# Shaping a nanobody against the protease Prp

A cysteine set in a helix, accompanied by a loop histidine, marks our site on the ribosomal processing cysteine protease Prp from the Terrabacteria group. The binder is a nanobody. All structures and binding effects here come from prediction, not from laboratory tests.

Target: MIKVKLTKNNNYYKRIIITGHANYDDFGKDIVCAAVSSTVITSVNSCLTIDNESISYEDKNGLDIKVLKDDEVTTKIINVMITNLYELEKAYPKNIKIKEENNE

Starting binder: EVQLVESGGGLVQAGGSLRLFCAASGFTVSDYDMAWLRQAPGKRREWVALIDYDGSTKYADSVKDRFTISRDNAKNTVSLQMNSLKPEDTAIYFCARVFLDAVTLWGQGTQVTVSS

The predicted pose of the binder on its target:
């Protein structure tokens, strides 16, 4: 199962942690793994290409994204990424689990 | 800089054995999913073996029980032991760093040729 932990502060996502594996199909054929990785890699690269200080990430033992700026562009990219992850959870509820925490 | 450098490829007779090595620099292999892929002439690149960051291993059916993926954390290397080699195993073998079935870093590849 892919586990996504979202940390939200005052309507802004501040941290996204992705761990585990979907176990939907064999390695290299797992469309759920591929969909999640494509979604998050594209979003991380988009943020960093526009502003290399907008986010930071650590890709050891999964992926840990810290959102460092609350600007409109960064917020929109991150919100679209998370919307797409929720749509993937709806499509593959046995393979993806999203948990959202508020730190307000 | 991050990179992967494969070694240990060469010419071997059918039924023989070969061990491939992948040296990583700029990151620690045990923190990542690592894989071997291969590409034969005129064919698409295919997955051969994977080792998860938690140490679990997976193999393509065509190499199961003949190939073994392992890592050496002290040397920061990943290896592929290939036994009972067949002419169909002839390919360029690539070491890869992986995130959820996406390759995030490629090696340059090493040629393995299995003669009959």
């Amino acid at each position: 199962m892919i586990k996504v932990k979202l940390t939200k502060n005052n309507n802004y996502y501040k941290r996204i942690i992705i761990t585990g594996h979907a176990n939907y199909d064999d390695f290299g054929k797992d469309i759920v793994c591929a969909a999640v990785s494509s979604t998050v890699i594209t979003s991380v690269n988009s943020c960093l290409t526009i502003d290399n200080e907008s986010i930071s990430y650590e890709d050891k033992n999964g992926l840990d994204i810290k959102v460092l700026k609350d600007d409109e562009v960064t917020t929109k990219i991150i919100n679209v990424m998370i919307t797409n992850l929720y749509e993937l959870e709806k499509a593959y509820p046995k393979n993806i689990k999203i948990k959202e925490e508020n730190n307000e | 800089e991050v990179q992967l450098v494969e070694s240990g490829g060469g010419l071997v007779q059918a039924g023989g054995s070969l061990r491939l090595f992948c040296a990583a620099s700029g990151f620690t292999v045990s923190d990542y999913d690592m894989a071997w892929l291969r590409q034969a002439p005129g064919k698409r690149r295919e997955w051969v073996a994977l080792i998860d960051y938690d140490g679990s291993t997976k193999y393509a059916d065509s190499v199961k029980d003949r190939f073994t993926i392992s890592r050496d954390n002290a040397k920061n290397t990943v290896s592929l032991q290939m036994n009972s080699l067949k002419p169909e195993d002839t390919a360029i073998y690539f070491c890869a760093r992986v995130f959820l079935d996406a390759v995030t870093l490629w090696g340059q590849g090493t040629q393995v040729t299995v003669s009959s």

Numbering is sequential along each chain, not by an antibody scheme. Each step mutates the template, the best design so far.

## Step 1: D101Y

The binder's D101, in CDR3, touches target F27, G28 and C33 and hydrogen-bonds to the backbone of G28 and D30. Is the D101Y variant predicted to bind worse than the template?

Result: Yes, far worse. The tyrosine lies against target F27, D30 and C33 without those hydrogen bonds, which probably help anchor CDR3.

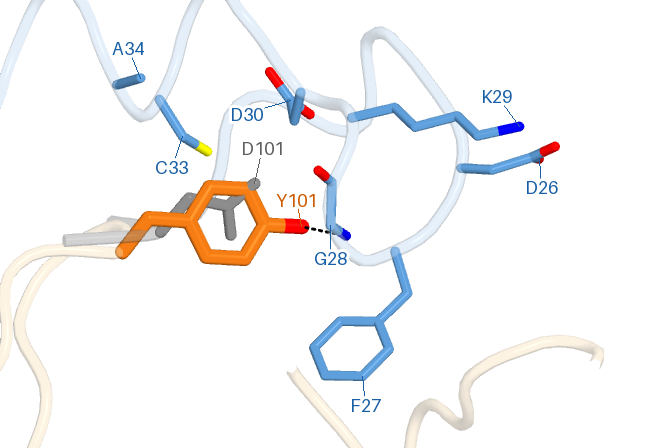
D101Y near target F27, G28, D30 and C33, with the old side chain gray, the new one orange and target residues blue. Each close-up shows one of several predicted models, with close polar atoms joined by dashes; a bond that most other predictions lack is treated as absent in the text.

## Step 2: L100I and D101E

Beside D101, the binder's L100 nestles among target I2, H21, C33 and V36, its backbone bonding to S37. If the binder carried L100I and D101E, would predicted binding strengthen?

Result: No, it would weaken sharply. No reliable pose emerges. Shifted branching or a longer acid may fit poorly here.

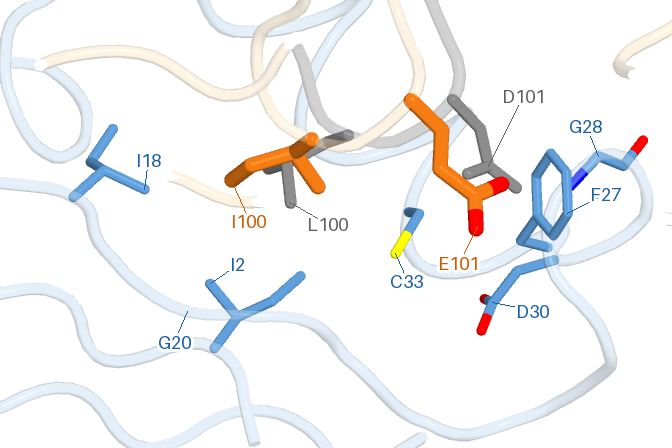
L100I and D101E near target I2, F27, D30 and C33.

## Step 3: K58Y

The binder's K58, in CDR2, rests on target F27. Can you tell whether K58Y improves predicted affinity?

Result: No, affinity drops. The tyrosine still meets F27, while binder Y32 and Y53 lose hydrogen bonds and other contacts form. The cause is unclear.

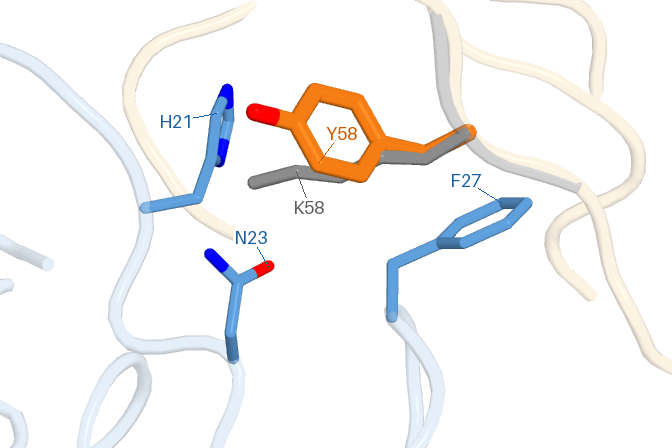
K58Y near target H21, N23 and F27, with the old binder laid onto the new pose.

## Step 4: Y32N and L100I

The binder's Y32, in CDR1, hydrogen-bonds to target D59, and L100 sits by target C33. True or false: Y32N with L100I strengthens predicted binding.

Result: False; binding gets much weaker, with no trustworthy pose. L100I recurs from step 2 and is a suspect, though never tested alone.

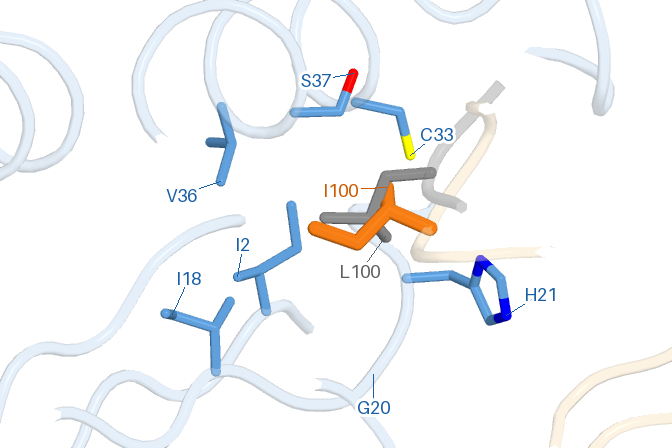
L100I near target I2, H21, C33 and V36.

## Step 5: D31Y

The binder's D31, in CDR1, touches target K60 and pairs backbone to backbone with target N61. Is D31Y predicted to bind worse than the template?

Result: No, they are comparable, and the template stays. Both contacts survive, plausibly because a backbone bond needs no particular side chain.

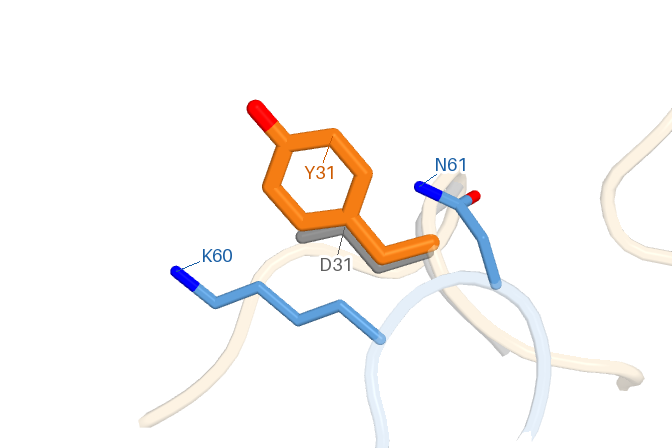
D31Y beside target K60 and N61.

## Step 6: L50V and Y53K

In CDR2, binder L50 touches target F27, while Y53 contacts target H21 and N61 and hydrogen-bonds to the G20 backbone. Would L50V with Y53K strengthen predicted binding?

Result: No, it would weaken greatly. The valine still reaches F27, but the lysine keeps only N61. Losing the tyrosine's ring and hydroxyl may matter, though the valine could contribute.

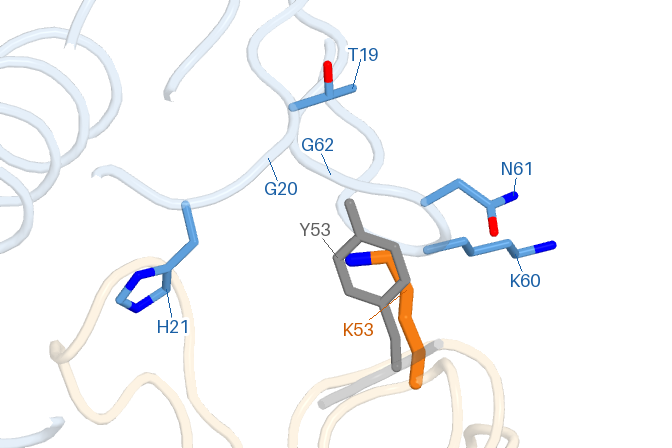
Y53K near target G20, H21 and N61.

## Step 7: L50V and L100D

Binder L50 leans on target F27, and L100 occupies the largely nonpolar pocket by target I2 and V36. Do L50V and L100D improve predicted affinity?

Result: No, affinity drops steeply, and the binder cannot be placed reliably. Burying a charge is probably costly, although L100D is not isolated.

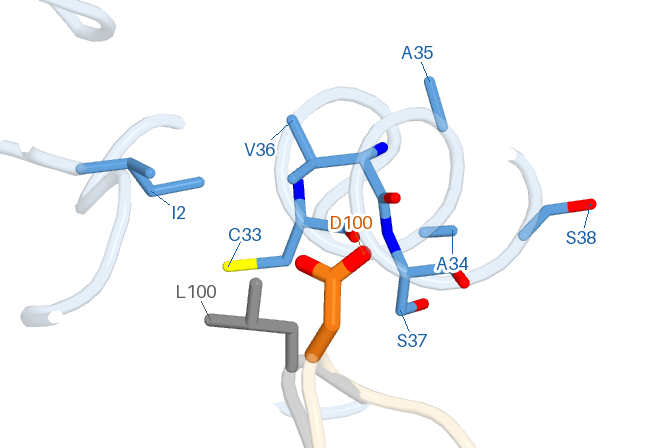
L100D near target I2, C33 and V36, with the variant laid onto the earlier design's pose.

## Step 8: D31K and D33Q

In CDR1, binder D31 adjoins target K60, and D33 hydrogen-bonds to target H21. True or false: D31K with D33Q strengthens predicted binding.

Result: False; binding gets far weaker, and the pose is uncertain. The new lysine may repel K60, or the glutamine may suit H21 poorly.

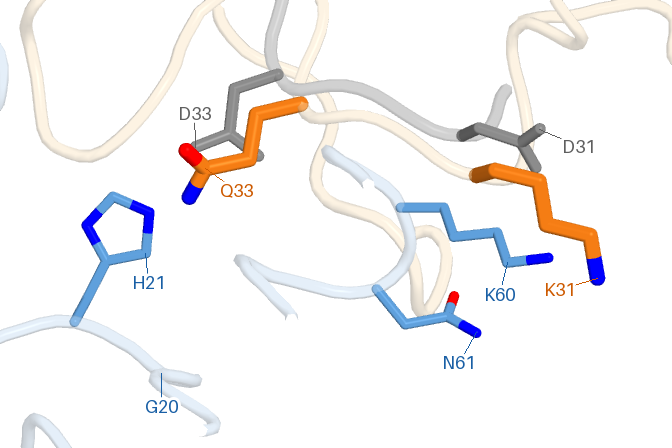
D31K and D33Q near target H21, K60 and N61.

## Step 9: R97K and F99Y

In CDR3, binder R97 forms a salt bridge with target D59, and F99 lies against target S37, V40, I41, G62 and L63. Is the R97K, F99Y variant predicted to bind worse?

Result: No, about equally, so the template stays. The lysine keeps the bridge and the tyrosine loses only V40. Preserving charge and ring seems sufficient.

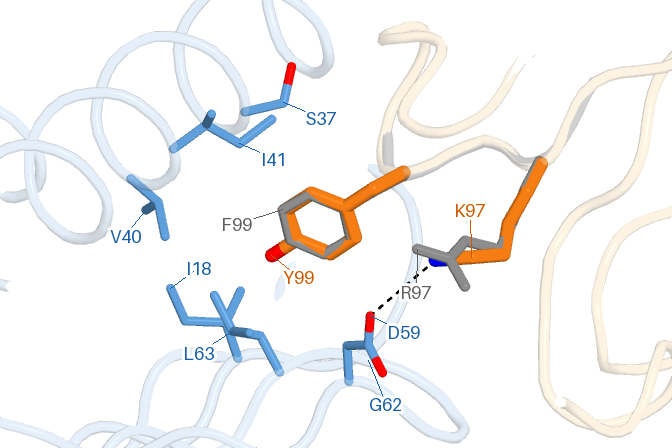
R97K and F99Y near target V40, I41, D59 and L63.

## Step 10: K58F and A102Q

Binder K58 contacts target F27, while A102, in CDR3, grazes target S37 and I41. Would K58F with A102Q strengthen predicted binding?

Result: No, it would weaken markedly. The phenylalanine meets target H21 instead of F27, the glutamine presses on I41, and binder Y53 loses its hydrogen bond. Either mutation may disturb the fit.

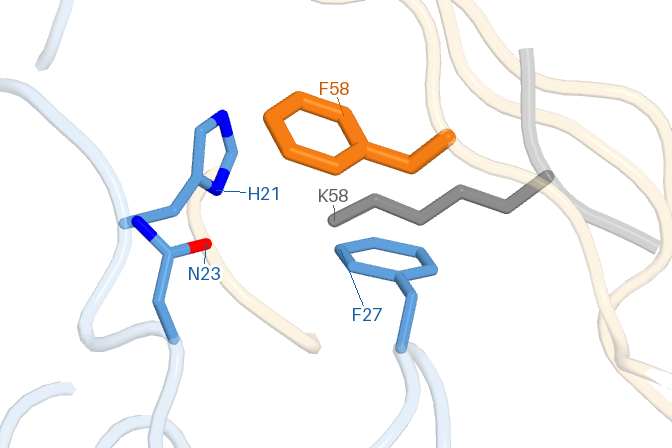
K58F near target H21, N23 and F27.

## Step 11: K58L and Y59M

Binder K58 rests on target F27, which its CDR2 neighbor Y59 only brushes. Do K58L and Y59M improve predicted affinity?

Result: No, affinity drops. Both replacements meet F27 much as before, but binder Y32 and D33 lose hydrogen bonds, a possible but unproven cause.

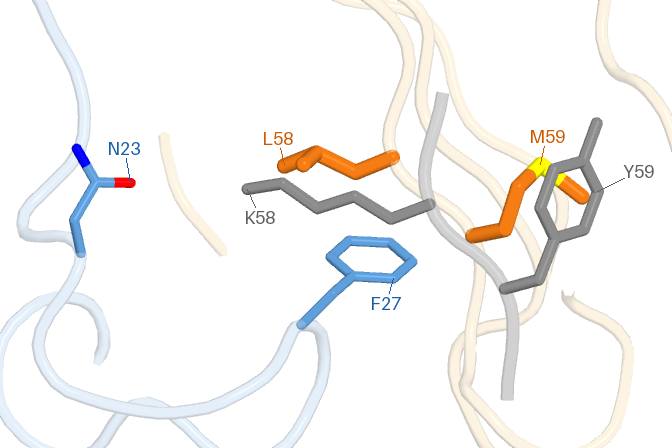
K58L and Y59M near target N23 and F27.

## Step 12: K58Y and D101Y

Binder K58 and D101 both touch target F27, and D101 bonds to that loop's backbone. True or false: K58Y with D101Y strengthens predicted binding.

Result: True, binding improves, and this pair enters the template, although each mutation fared worse alone. Y58 stays on target F27. Y101 now hydrogen-bonds to the backbone of target G28, K29 and D30, reaches A34, and bonds to S37 through its own backbone. Binder D61 also gains a salt bridge with target K29.

Unlike in step 1, the tyrosine supplies both ring packing and backbone anchoring, which likely helps. The contacts do not reveal why it settles differently alongside Y58.

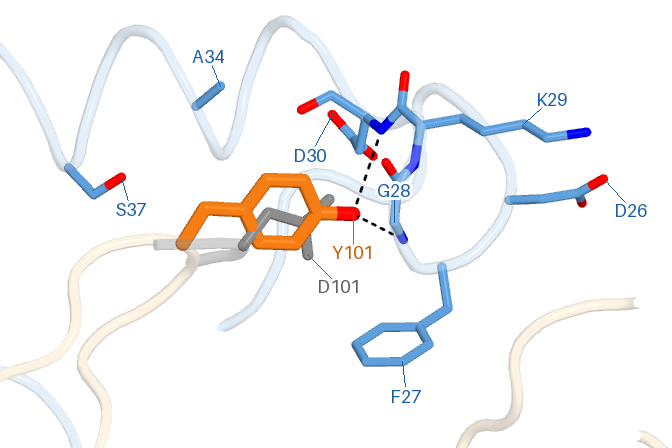
D101Y near target F27, G28, K29, D30 and S37.

## Step 13: T104L

The binder's T104, in CDR3, touches and hydrogen-bonds to target D59. Is T104L predicted to bind worse than the new template?

Result: No, it is better, and the mutation is kept. The leucine gives up the hydrogen bond but contacts target I41 as well as D59. Covering nonpolar surface may outweigh the lost bond.

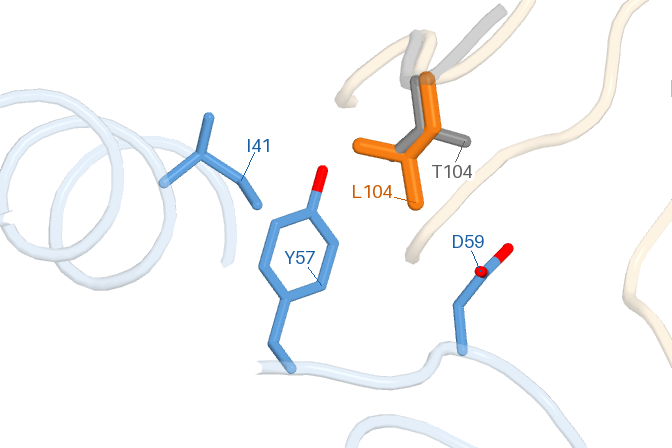
T104L near target I41, Y57 and D59.

## Step 14: D52S and T57I

In CDR2, binder D52 now only skims target H21, and T57 has no lasting target contact. Would D52S with T57I strengthen predicted binding?

Result: Yes, it would, and both join the template. Neither gains a contact itself, but binder D33 and Y53 recover hydrogen bonds to target H21 and the G20 backbone. The effect is probably indirect, and neither mutation can be credited alone.

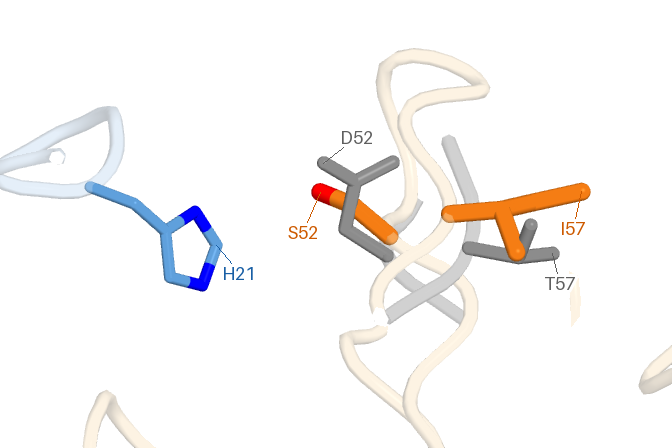
D52S and T57I with target H21.

## Step 15: D31H and Y53L

Binder D31 now forms a salt bridge with target K60, while Y53 bonds to the target's G20 backbone and touches N61 and G62. Do D31H and Y53L improve predicted affinity?

Result: No, affinity drops. The histidine loses the bridge, and the leucine keeps only N61. Since position 31 tolerated tyrosine earlier, Y53L is the likelier cause, though not isolated.

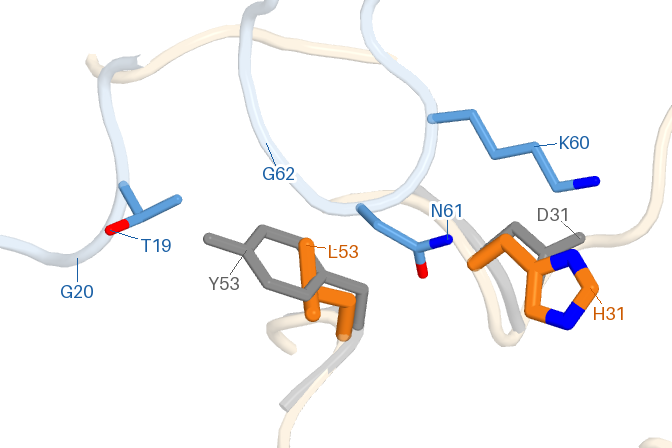
D31H and Y53L near target G20, K60, N61 and G62.

## Step 16: Y58K

Binder Y58 lies against target H21 and F27. True or false: restoring lysine with Y58K strengthens predicted binding.

Result: False; binding is essentially unchanged, and Y58 stays. The lysine keeps both contacts and adds a hydrogen bond to target N23. In this template, the ring appears dispensable.

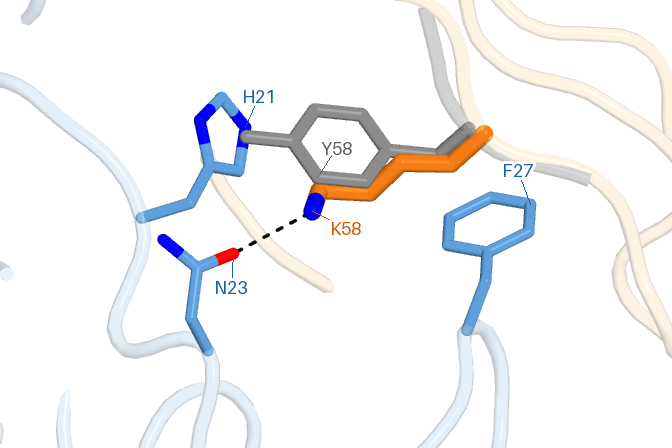
Y58K near target H21, N23 and F27.

## What the target wants

The best design comes from step 14. It carries D52S, T57I, K58Y, D101Y and T104L and is predicted, with a confident interface, to bind far better than the start.

Final binder: EVQLVESGGGLVQAGGSLRLFCAASGFTVSDYDMAWLRQAPGKRREWVALISYDGSIYYADSVKDRFTISRDNAKNTVSLQMNSLKPEDTAIYFCARVFLYAVLLWGQGTQVTVSS

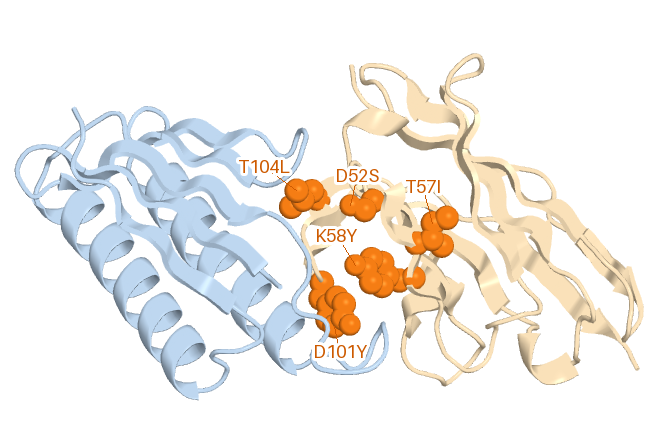
The final complex, with the target pale blue, the binder pale orange and side chains that differ from the start as orange spheres.

The predictions favor a CDR3 that covers the surface around target C33. Binder position 99 suits an aromatic ring against target I41 and L63, and position 100 a leucine by I2 and V36. Position 101 favors a side chain that hydrogen-bonds to the backbone of the target's G28 loop, as tyrosine does in suitable surroundings. Near target D59, position 97 suits a positive charge and position 104 a leucine.

Around that core, the predictions favor binder Y53 bonding to target G20, D33 bonding to H21, and W47 and L50 covering F27. Serine 52 and isoleucine 57 are supported only as a pair, and position 58 accepts tyrosine or lysine in the final setting.

The predictions argue against replacing binder L100 or Y53, or placing lysine at 31 near target K60, though each was tested only alongside another mutation. They also caution against dismissing a mutation from one setting, since two that lose separately can gain together.